# Mutating a minibinder against an Actinomycetes carrier domain-containing protein

Target, a carrier domain-containing protein from Actinomycetes: MFELLKSVMSEVLLLDVDGVRPDALREDAGLDSLAVVELSMVLSQHHGIEVTDDELFELDTVAEIVALMEQRKRTAA

Starting minibinder, 91 residues: SDDDDEEVREVRRLALEIMRRLVGLRFRVVELARDERSADEARELIRLFPEVFRAARDLFDNPPRNRDWRARIAEAARSVDRLERLYRRVA

Here is the predicted structure of the unmutated complex.
Amino acid sequence: MFELLKSVMSEVLLLDVDGVRPDALREDAGLDSLAVVELSMVLSQHHGIEVTDDELFELDTVAEIVALMEQRKRTAA
Amino acid sequence: SDDDDEEVREVRRLALEIMRRLVGLRFRVVELARDERSADEARELIRLFPEVFRAARDLFDNPPRNRDWRARIAEAARSVDRLERLYRRVA
């Protein structure tokens, strides 16, 4: 899941993910307000991971985003 | 105060809705840019997005503490409406 998030960040959002660690702050990883809106739409529309931008704004770190993604992937069935 | 907090949440909610509309519309315009029949018009339309994105993002990230935010939200919403109308002409 962390590798999927990084691939979306680099290939869709065009962010530099080489130095991104799980404990990185969301904003330090380049996920500003616009990037969060784009991320939530791509994850929901293209990956079947139903997370909203409101939910992502409440998270502090990349690891928390990954945990939410994993939770939503498991409950989407 | 409770009133100020409620207004900040409202500004953020409205700005977020504008950003959602902009992101969705931009995806559609990028698809038009792949079609040679509309590529030039689609690329011109793409050039209009950064200013409207910046306005909505600033309202979300730095909600104003005064009452001018309603005018700024209304202006951003009108800009999105204009972009949607231009998209329909190209599509």
């Amino acid at each position: 899941m962390f590798e999927l998030l990084k691939s979306v960040m680099s290939e869709v959002l065009l962010l530099d993910v080489d130095g991104v660690r799980p404990d990185a702050l969301r904003e330090d990883a380049g996920l500003d307000s616009l990037a969060v809106v784009e991320l939530s739409m791509v994850l929901s529309q293209h990956h079947g991971i139903e997370v909203t931008d409101d939910e992502l704004f409440e998270l502090d770190t990349v690891a928390e985003i990954v945990a939410l993604m994993e939770q939503r992937k498991r409950t989407a069935a | 105060s409770d009133d100020d907090d409620e207004e900040v949440r409202e500004v953020r909610r409205l700005a977020l809705e504008i950003m959602r509309r902009l992101v969705g519309l931009r995806f559609r315009v990028v698809e038009l840019a792949r079609d040679e029949r509309s590529a030039d018009e689609a690329r011109e339309l793409i050039r209009l997005f950064p200013e409207v994105f910046r306005a909505a993002r600033d309202l979300f990230d730095n909600p104003p503490r005064n009452r001018d935010w309603r005018a700024r939200i209304a202006e951003a919403a009108r800009s999105v409406d204009r972009l949607e109308r231009l998209y329909r002409r190209v599509a």

The site on the target is mostly helical. Its hydrophobic residues, Leu34, Val37, Met41, Val42 and Phe57, lie alongside Ser33 and the acidic Asp32, Glu38, Asp53 and Asp54. The binder meets them with helices 1 and 2.

All structures and binding outcomes here are computed predictions, not measurements. Every mutation is in the binder, and each candidate is built on and compared with the reference, the best design so far.

## Candidate 1

With methionine in place of Phe60 and phenylalanine in place of Asp61, the candidate ranks far below the reference for predicted binding. In helix 2 of the reference, Phe60 rests against target Ser33 and Phe57, and Asp61 hydrogen-bonds to that serine. The candidate has no reliable pose, so losing the ring and the bond is only a plausible cause.

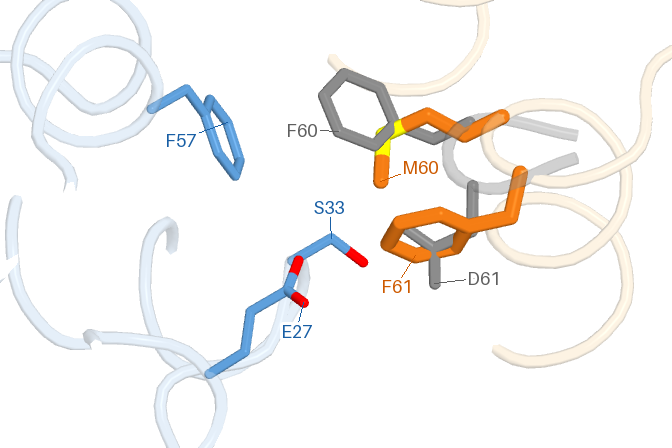
Methionine in place of Phe60 and phenylalanine in place of Asp61, overlaid on the reference pose, with old side chains gray, new ones orange and target Glu27, Ser33 and Phe57 blue. Only one of the repeated predictions is pictured each time, with dashes for its possible hydrogen bonds; the description keeps to bonds found in a majority of the models.

## Candidate 2

With arginine in place of Leu16 and tyrosine in place of Arg57, the binder's modelled hold on the target is weaker. Leu16, in helix 1, originally touches target Asp53 and Phe57, while Arg57, in helix 2, forms a salt bridge with target Asp32. The new contacts are uncertain, but uncharged tyrosine cannot supply that bridge.

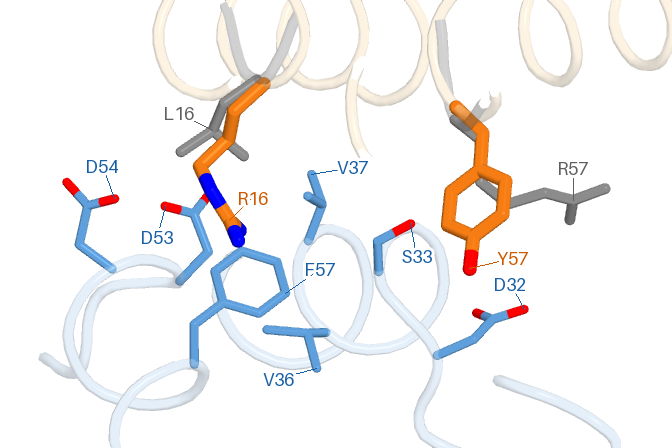
Arginine in place of Leu16 and tyrosine in place of Arg57, overlaid on the reference pose near target Asp32, Asp53 and Phe57.

## Candidate 3

Alanine in place of Met19, with methionine in place of Phe60, appears to compromise predicted binding. Met19, in helix 1, only grazes target Ser33, Leu34 and Val37 in the reference. Shortening it while removing the Phe60 ring may leave this patch underfilled, though no dependable pose confirms that.

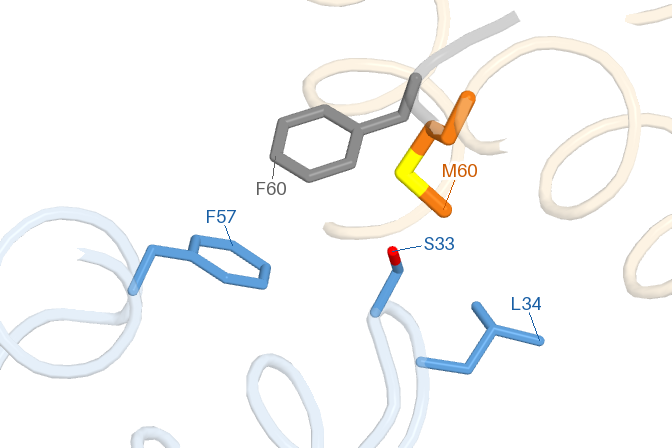
Methionine in place of Phe60, with target Ser33, Leu34 and Phe57.

## Candidate 4

The candidate with tyrosine in place of both Phe53 and Asp61, modelled with the target, is seemingly a much weaker binder. Phe53, in helix 2, originally covers target Leu34. Neither tyrosine can be placed with confidence; added bulk or loss of the aspartate's bond to target Ser33 could be responsible.

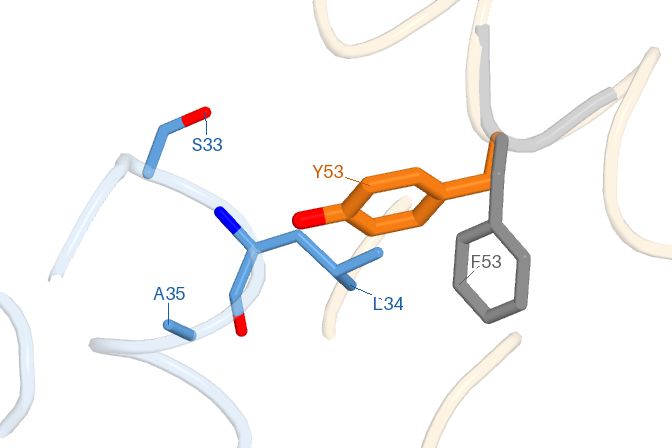
Tyrosine in place of Phe53, overlaid on the reference pose near target Ser33, Leu34 and Ala35.

## Candidate 5

With glycine in place of Leu16 and leucine in place of Phe27, the candidate ranks far lower for computed binding. In the reference, Phe27 of helix 1 lies against target Met41 and Val42. The new pose is unresolved, but glycine removes the side chain that meets target Asp53 and Phe57 and may loosen the helix.

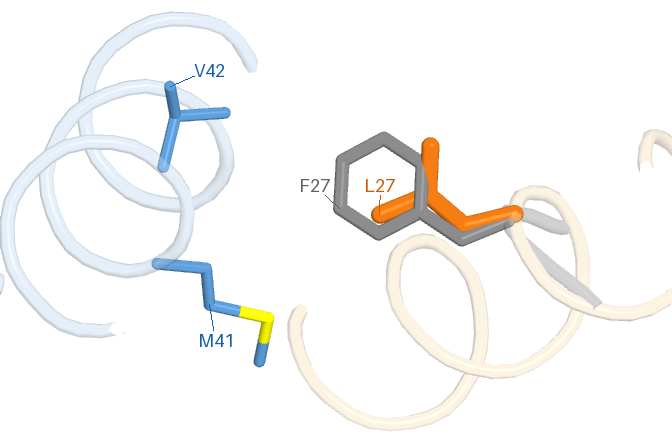
Leucine in place of Phe27, overlaid on the reference pose near target Met41 and Val42.

## Candidate 6

With leucine in place of Phe27 and alanine in place of Glu41, the binder's predicted hold is stronger. Leu27 keeps the hydrophobic contacts with target Met41 and Val42, while binder position 41, in helix 2, has no stable contact before or after. The contacts do not explain the gain, but it suggests that glycine was the liability in candidate 5. Both mutations enter the reference.

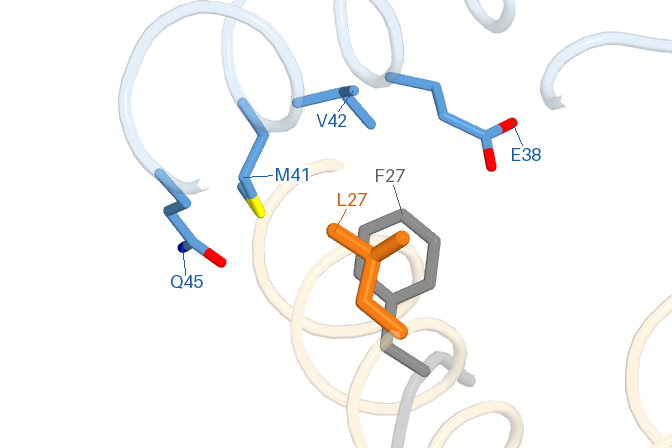
Leucine in place of Phe27, with target Glu38, Met41, Val42 and Gln45.

## Candidate 7

Glycine in place of Val23, with alanine in place of Arg26, appears to compromise modelled binding severely. In helix 1 of the reference, Val23 nestles among target Val37, Glu38 and Met41, and Arg26 pairs with the Glu38 charge. No trustworthy pose emerges, probably because packing and a salt bridge are removed together.

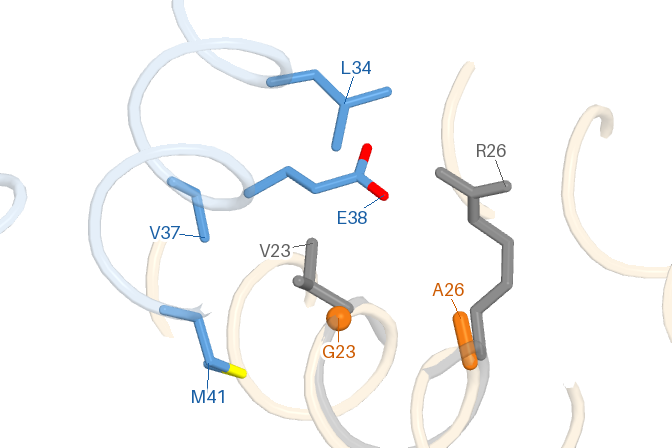
Glycine in place of Val23 and alanine in place of Arg26, overlaid on the reference pose near target Val37, Glu38 and Met41.

## Candidate 8

The candidate with alanine in place of Val80, modelled in the complex, seems about the same as a binder. Neither side chain at this helix 3 position steadily contacts the target, which fits the result. The reference keeps valine.

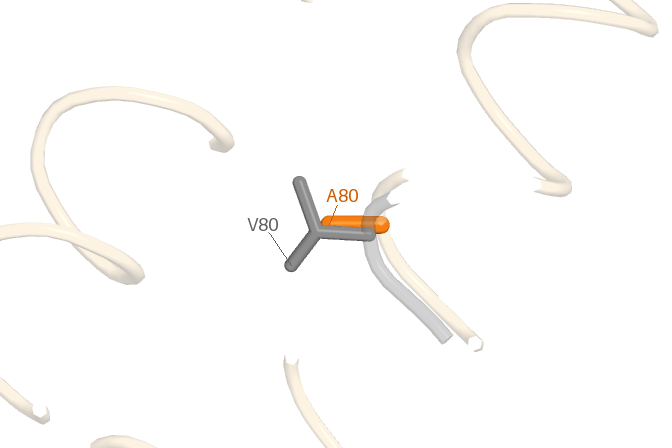
Alanine in place of Val80, with no target residue near enough to draw.

## Candidate 9

With glutamine in place of Arg26 and alanine in place of Arg57, the candidate ranks far below the reference for predicted binding. The salt bridges to target Glu38 and Asp32 disappear: Gln26 only brushes Glu38, and Ala57 only brushes target Ser33. Binder Arg20 gains packing against target Met41, but binder Leu27 loses it, and binder Met19 leaves target Leu34. Positive charge likely matters opposite these acids, though the two mutations cannot be separated.

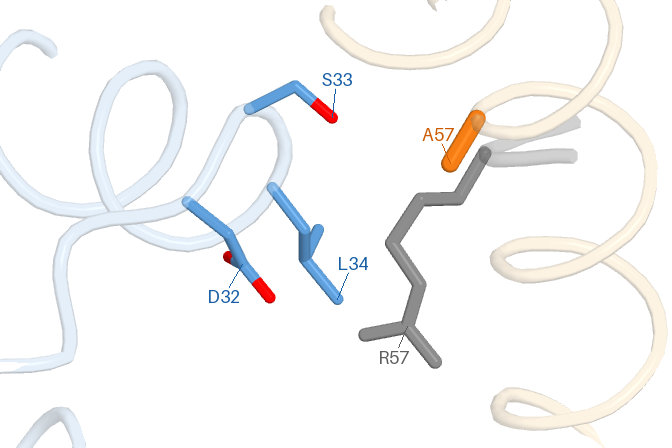
Alanine in place of Arg57, with target Asp32, Ser33 and Leu34.

## Candidate 10

With leucine in place of Phe53, the binder's computed hold is stronger. Both side chains sit against target Leu34, so an aromatic ring seems unnecessary. The smaller residue may fit more easily, although the contacts alone show no reason. Leu53 joins the reference.

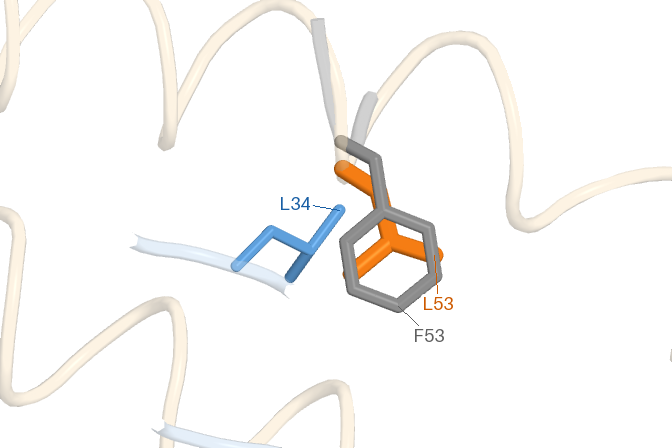
Leucine in place of Phe53, with target Leu34.

## Candidate 11

Alanine in place of Leu16, with threonine in place of Phe60, appears to cut predicted binding sharply. In this reference, Leu16 only skims target Val37, Asp53, Asp54 and Phe57, while Phe60 lies against target Ser33 and Phe57. The new pose is uncertain, but two smaller side chains could leave the target's ring uncovered.

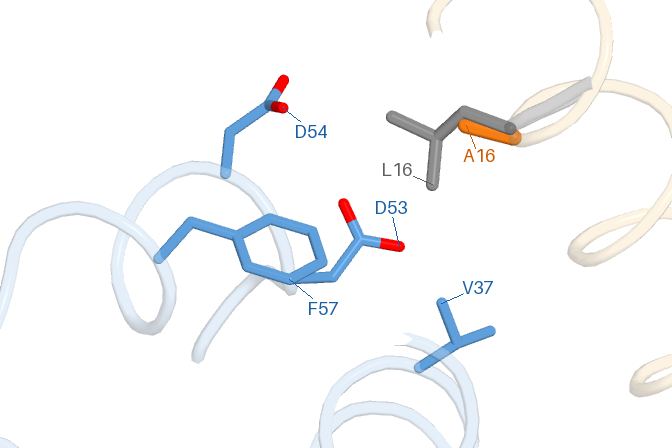
Alanine in place of Leu16, overlaid on the reference pose near target Val37, Asp53, Asp54 and Phe57.

## Candidate 12

The candidate with lysine in place of Asp61 is, as modelled, a much weaker binder. The hydrogen bond to target Ser33 goes, and lysine finds no lasting partner. This single mutation suggests that the position needs a short hydrogen-bond acceptor, despite the site's overall acidity.

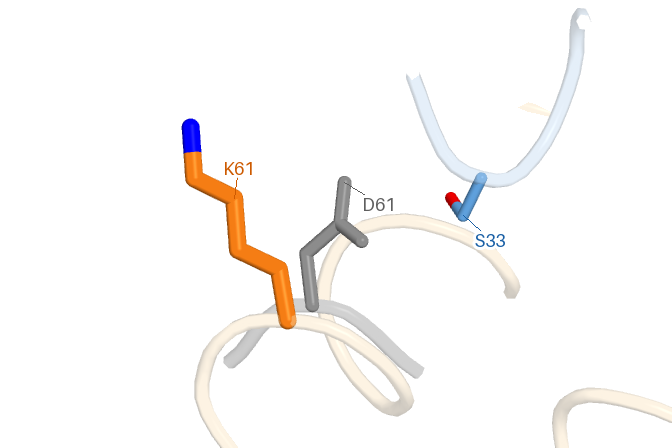
Lysine in place of Asp61, with target Ser33.

## Candidate 13

With tyrosine in place of Phe60 and glycine in place of Asp61, the candidate ranks lower for predicted binding. Tyr60 still meets target Ser33 but loses target Phe57, and Gly61 drops the hydrogen bond. Binder Leu16 and Met19 gain packing against target Phe57 and Ser33 respectively, while binder Leu27 leaves target Val42. The added contacts apparently do not offset the losses.

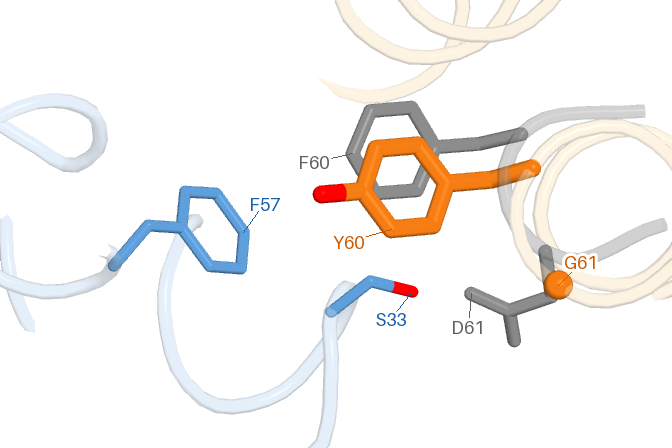
Tyrosine in place of Phe60 and glycine in place of Asp61, with target Ser33 and Phe57.

## Candidate 14

With glutamate in place of Leu53 and alanine in place of Val80, the binder's modelled hold is stronger. Glu53 retains the contact with target Leu34, presumably through its methylene groups, and position 80 still has no stable contact. Alanine's neutrality in candidate 8 hints at glutamate as the cause, but glutamate is untested alone and the contacts leave the gain unexplained. Both mutations carry forward.

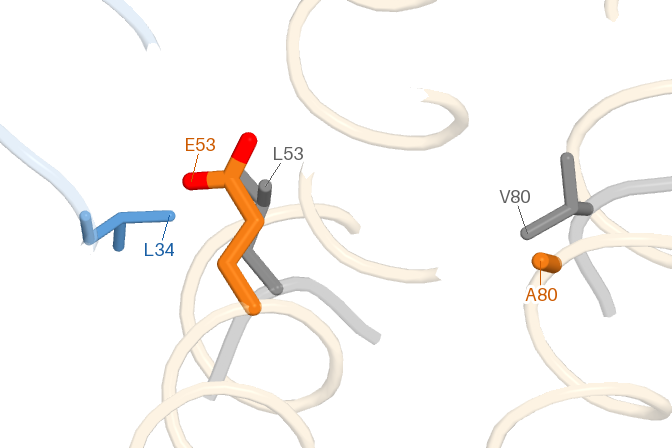
Glutamate in place of Leu53 and alanine in place of Val80, with target Leu34.

## Candidate 15

Tryptophan in place of Arg20, with asparagine in place of Arg57, appears to compromise computed binding badly. Arg20, in helix 1, originally touches target Met41 and forms salt bridges with target Asp53 and Asp54. Trp20 meets target Val37, Met41 and Asp53, hydrogen-bonding to the last, but carries no charge. Asn57 keeps target Leu34 without the bridge to Asp32, and binder Leu27 loses target Val42. The new packing seems a poor trade for the charge pairs.

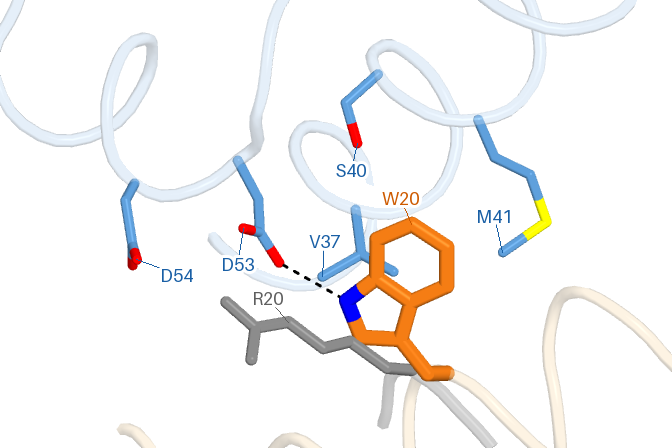
Tryptophan in place of Arg20, with target Val37, Met41, Asp53 and Asp54.

## Candidate 16

The candidate with alanine in place of Glu53 and leucine in place of Phe60, modelled in the complex, is seemingly a far weaker binder. Ala53 no longer reaches target Leu34, and Leu60 keeps target Ser33 but loses Phe57. Binder Arg12, Met19 and Phe49 pick up target Asp54, Val37 and Leu34 respectively, while binder Arg20 loses target Met41 and binder Arg57 its bridge to target Asp32. The smaller side chains may let the interface shift.

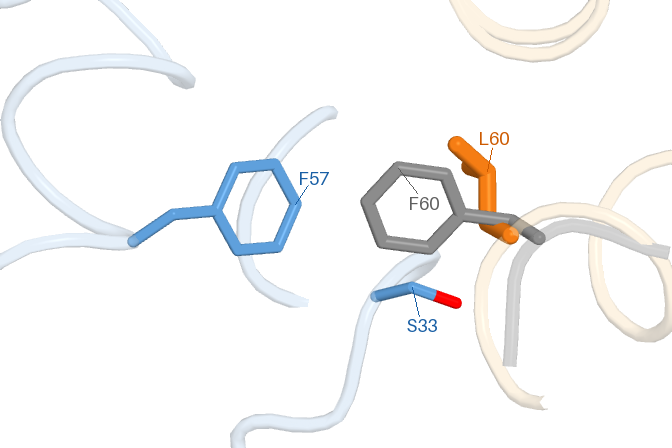
Leucine in place of Phe60, with target Ser33 and Phe57.

## The final design and what the target favors

Candidate 14 is the best overall, with a confidently modelled interface and predicted binding far above the start. It carries leucine in place of Phe27, alanine in place of Glu41, glutamate in place of Phe53 and alanine in place of Val80.

Final sequence: SDDDDEEVREVRRLALEIMRRLVGLRLRVVELARDERSADAARELIRLFPEVERAARDLFDNPPRNRDWRARIAEAARSADRLERLYRRVA

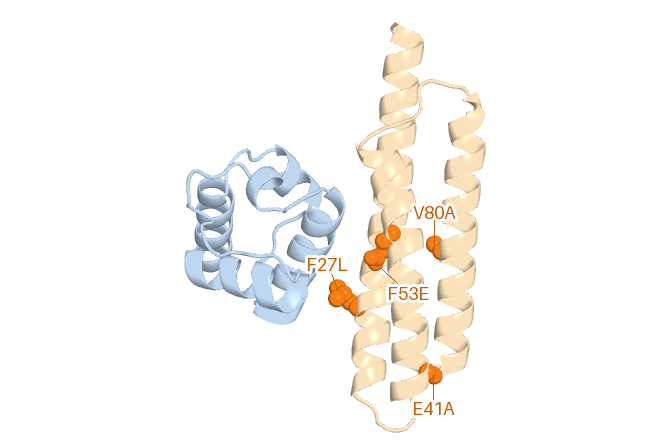
The final complex, with the target pale blue, the binder pale orange and side chains that differ from the start as orange spheres.

The predictions favor hydrophobic packing supported by salt bridges. On binder helix 1, Leu16 meets target Phe57, Met19 meets target Leu34, and Val23 and Leu27 together cover target Val37, Met41 and Val42. Arginines are favored at binder positions 20, 26 and 57, facing the target's Asp53 and Asp54 pair, Glu38 and Asp32 respectively.

On binder helix 2, they favor Phe60 against target Ser33 and Phe57, Asp61 as an acceptor for that serine, and a medium-sized side chain at position 53 that reaches target Leu34.

They disfavor lysine at binder position 61, neutralizing the interface arginines, replacing Phe60, and trimming contact residues to glycine or alanine. Only the lysine warning rests on a single mutation; the others are inferred from pairs.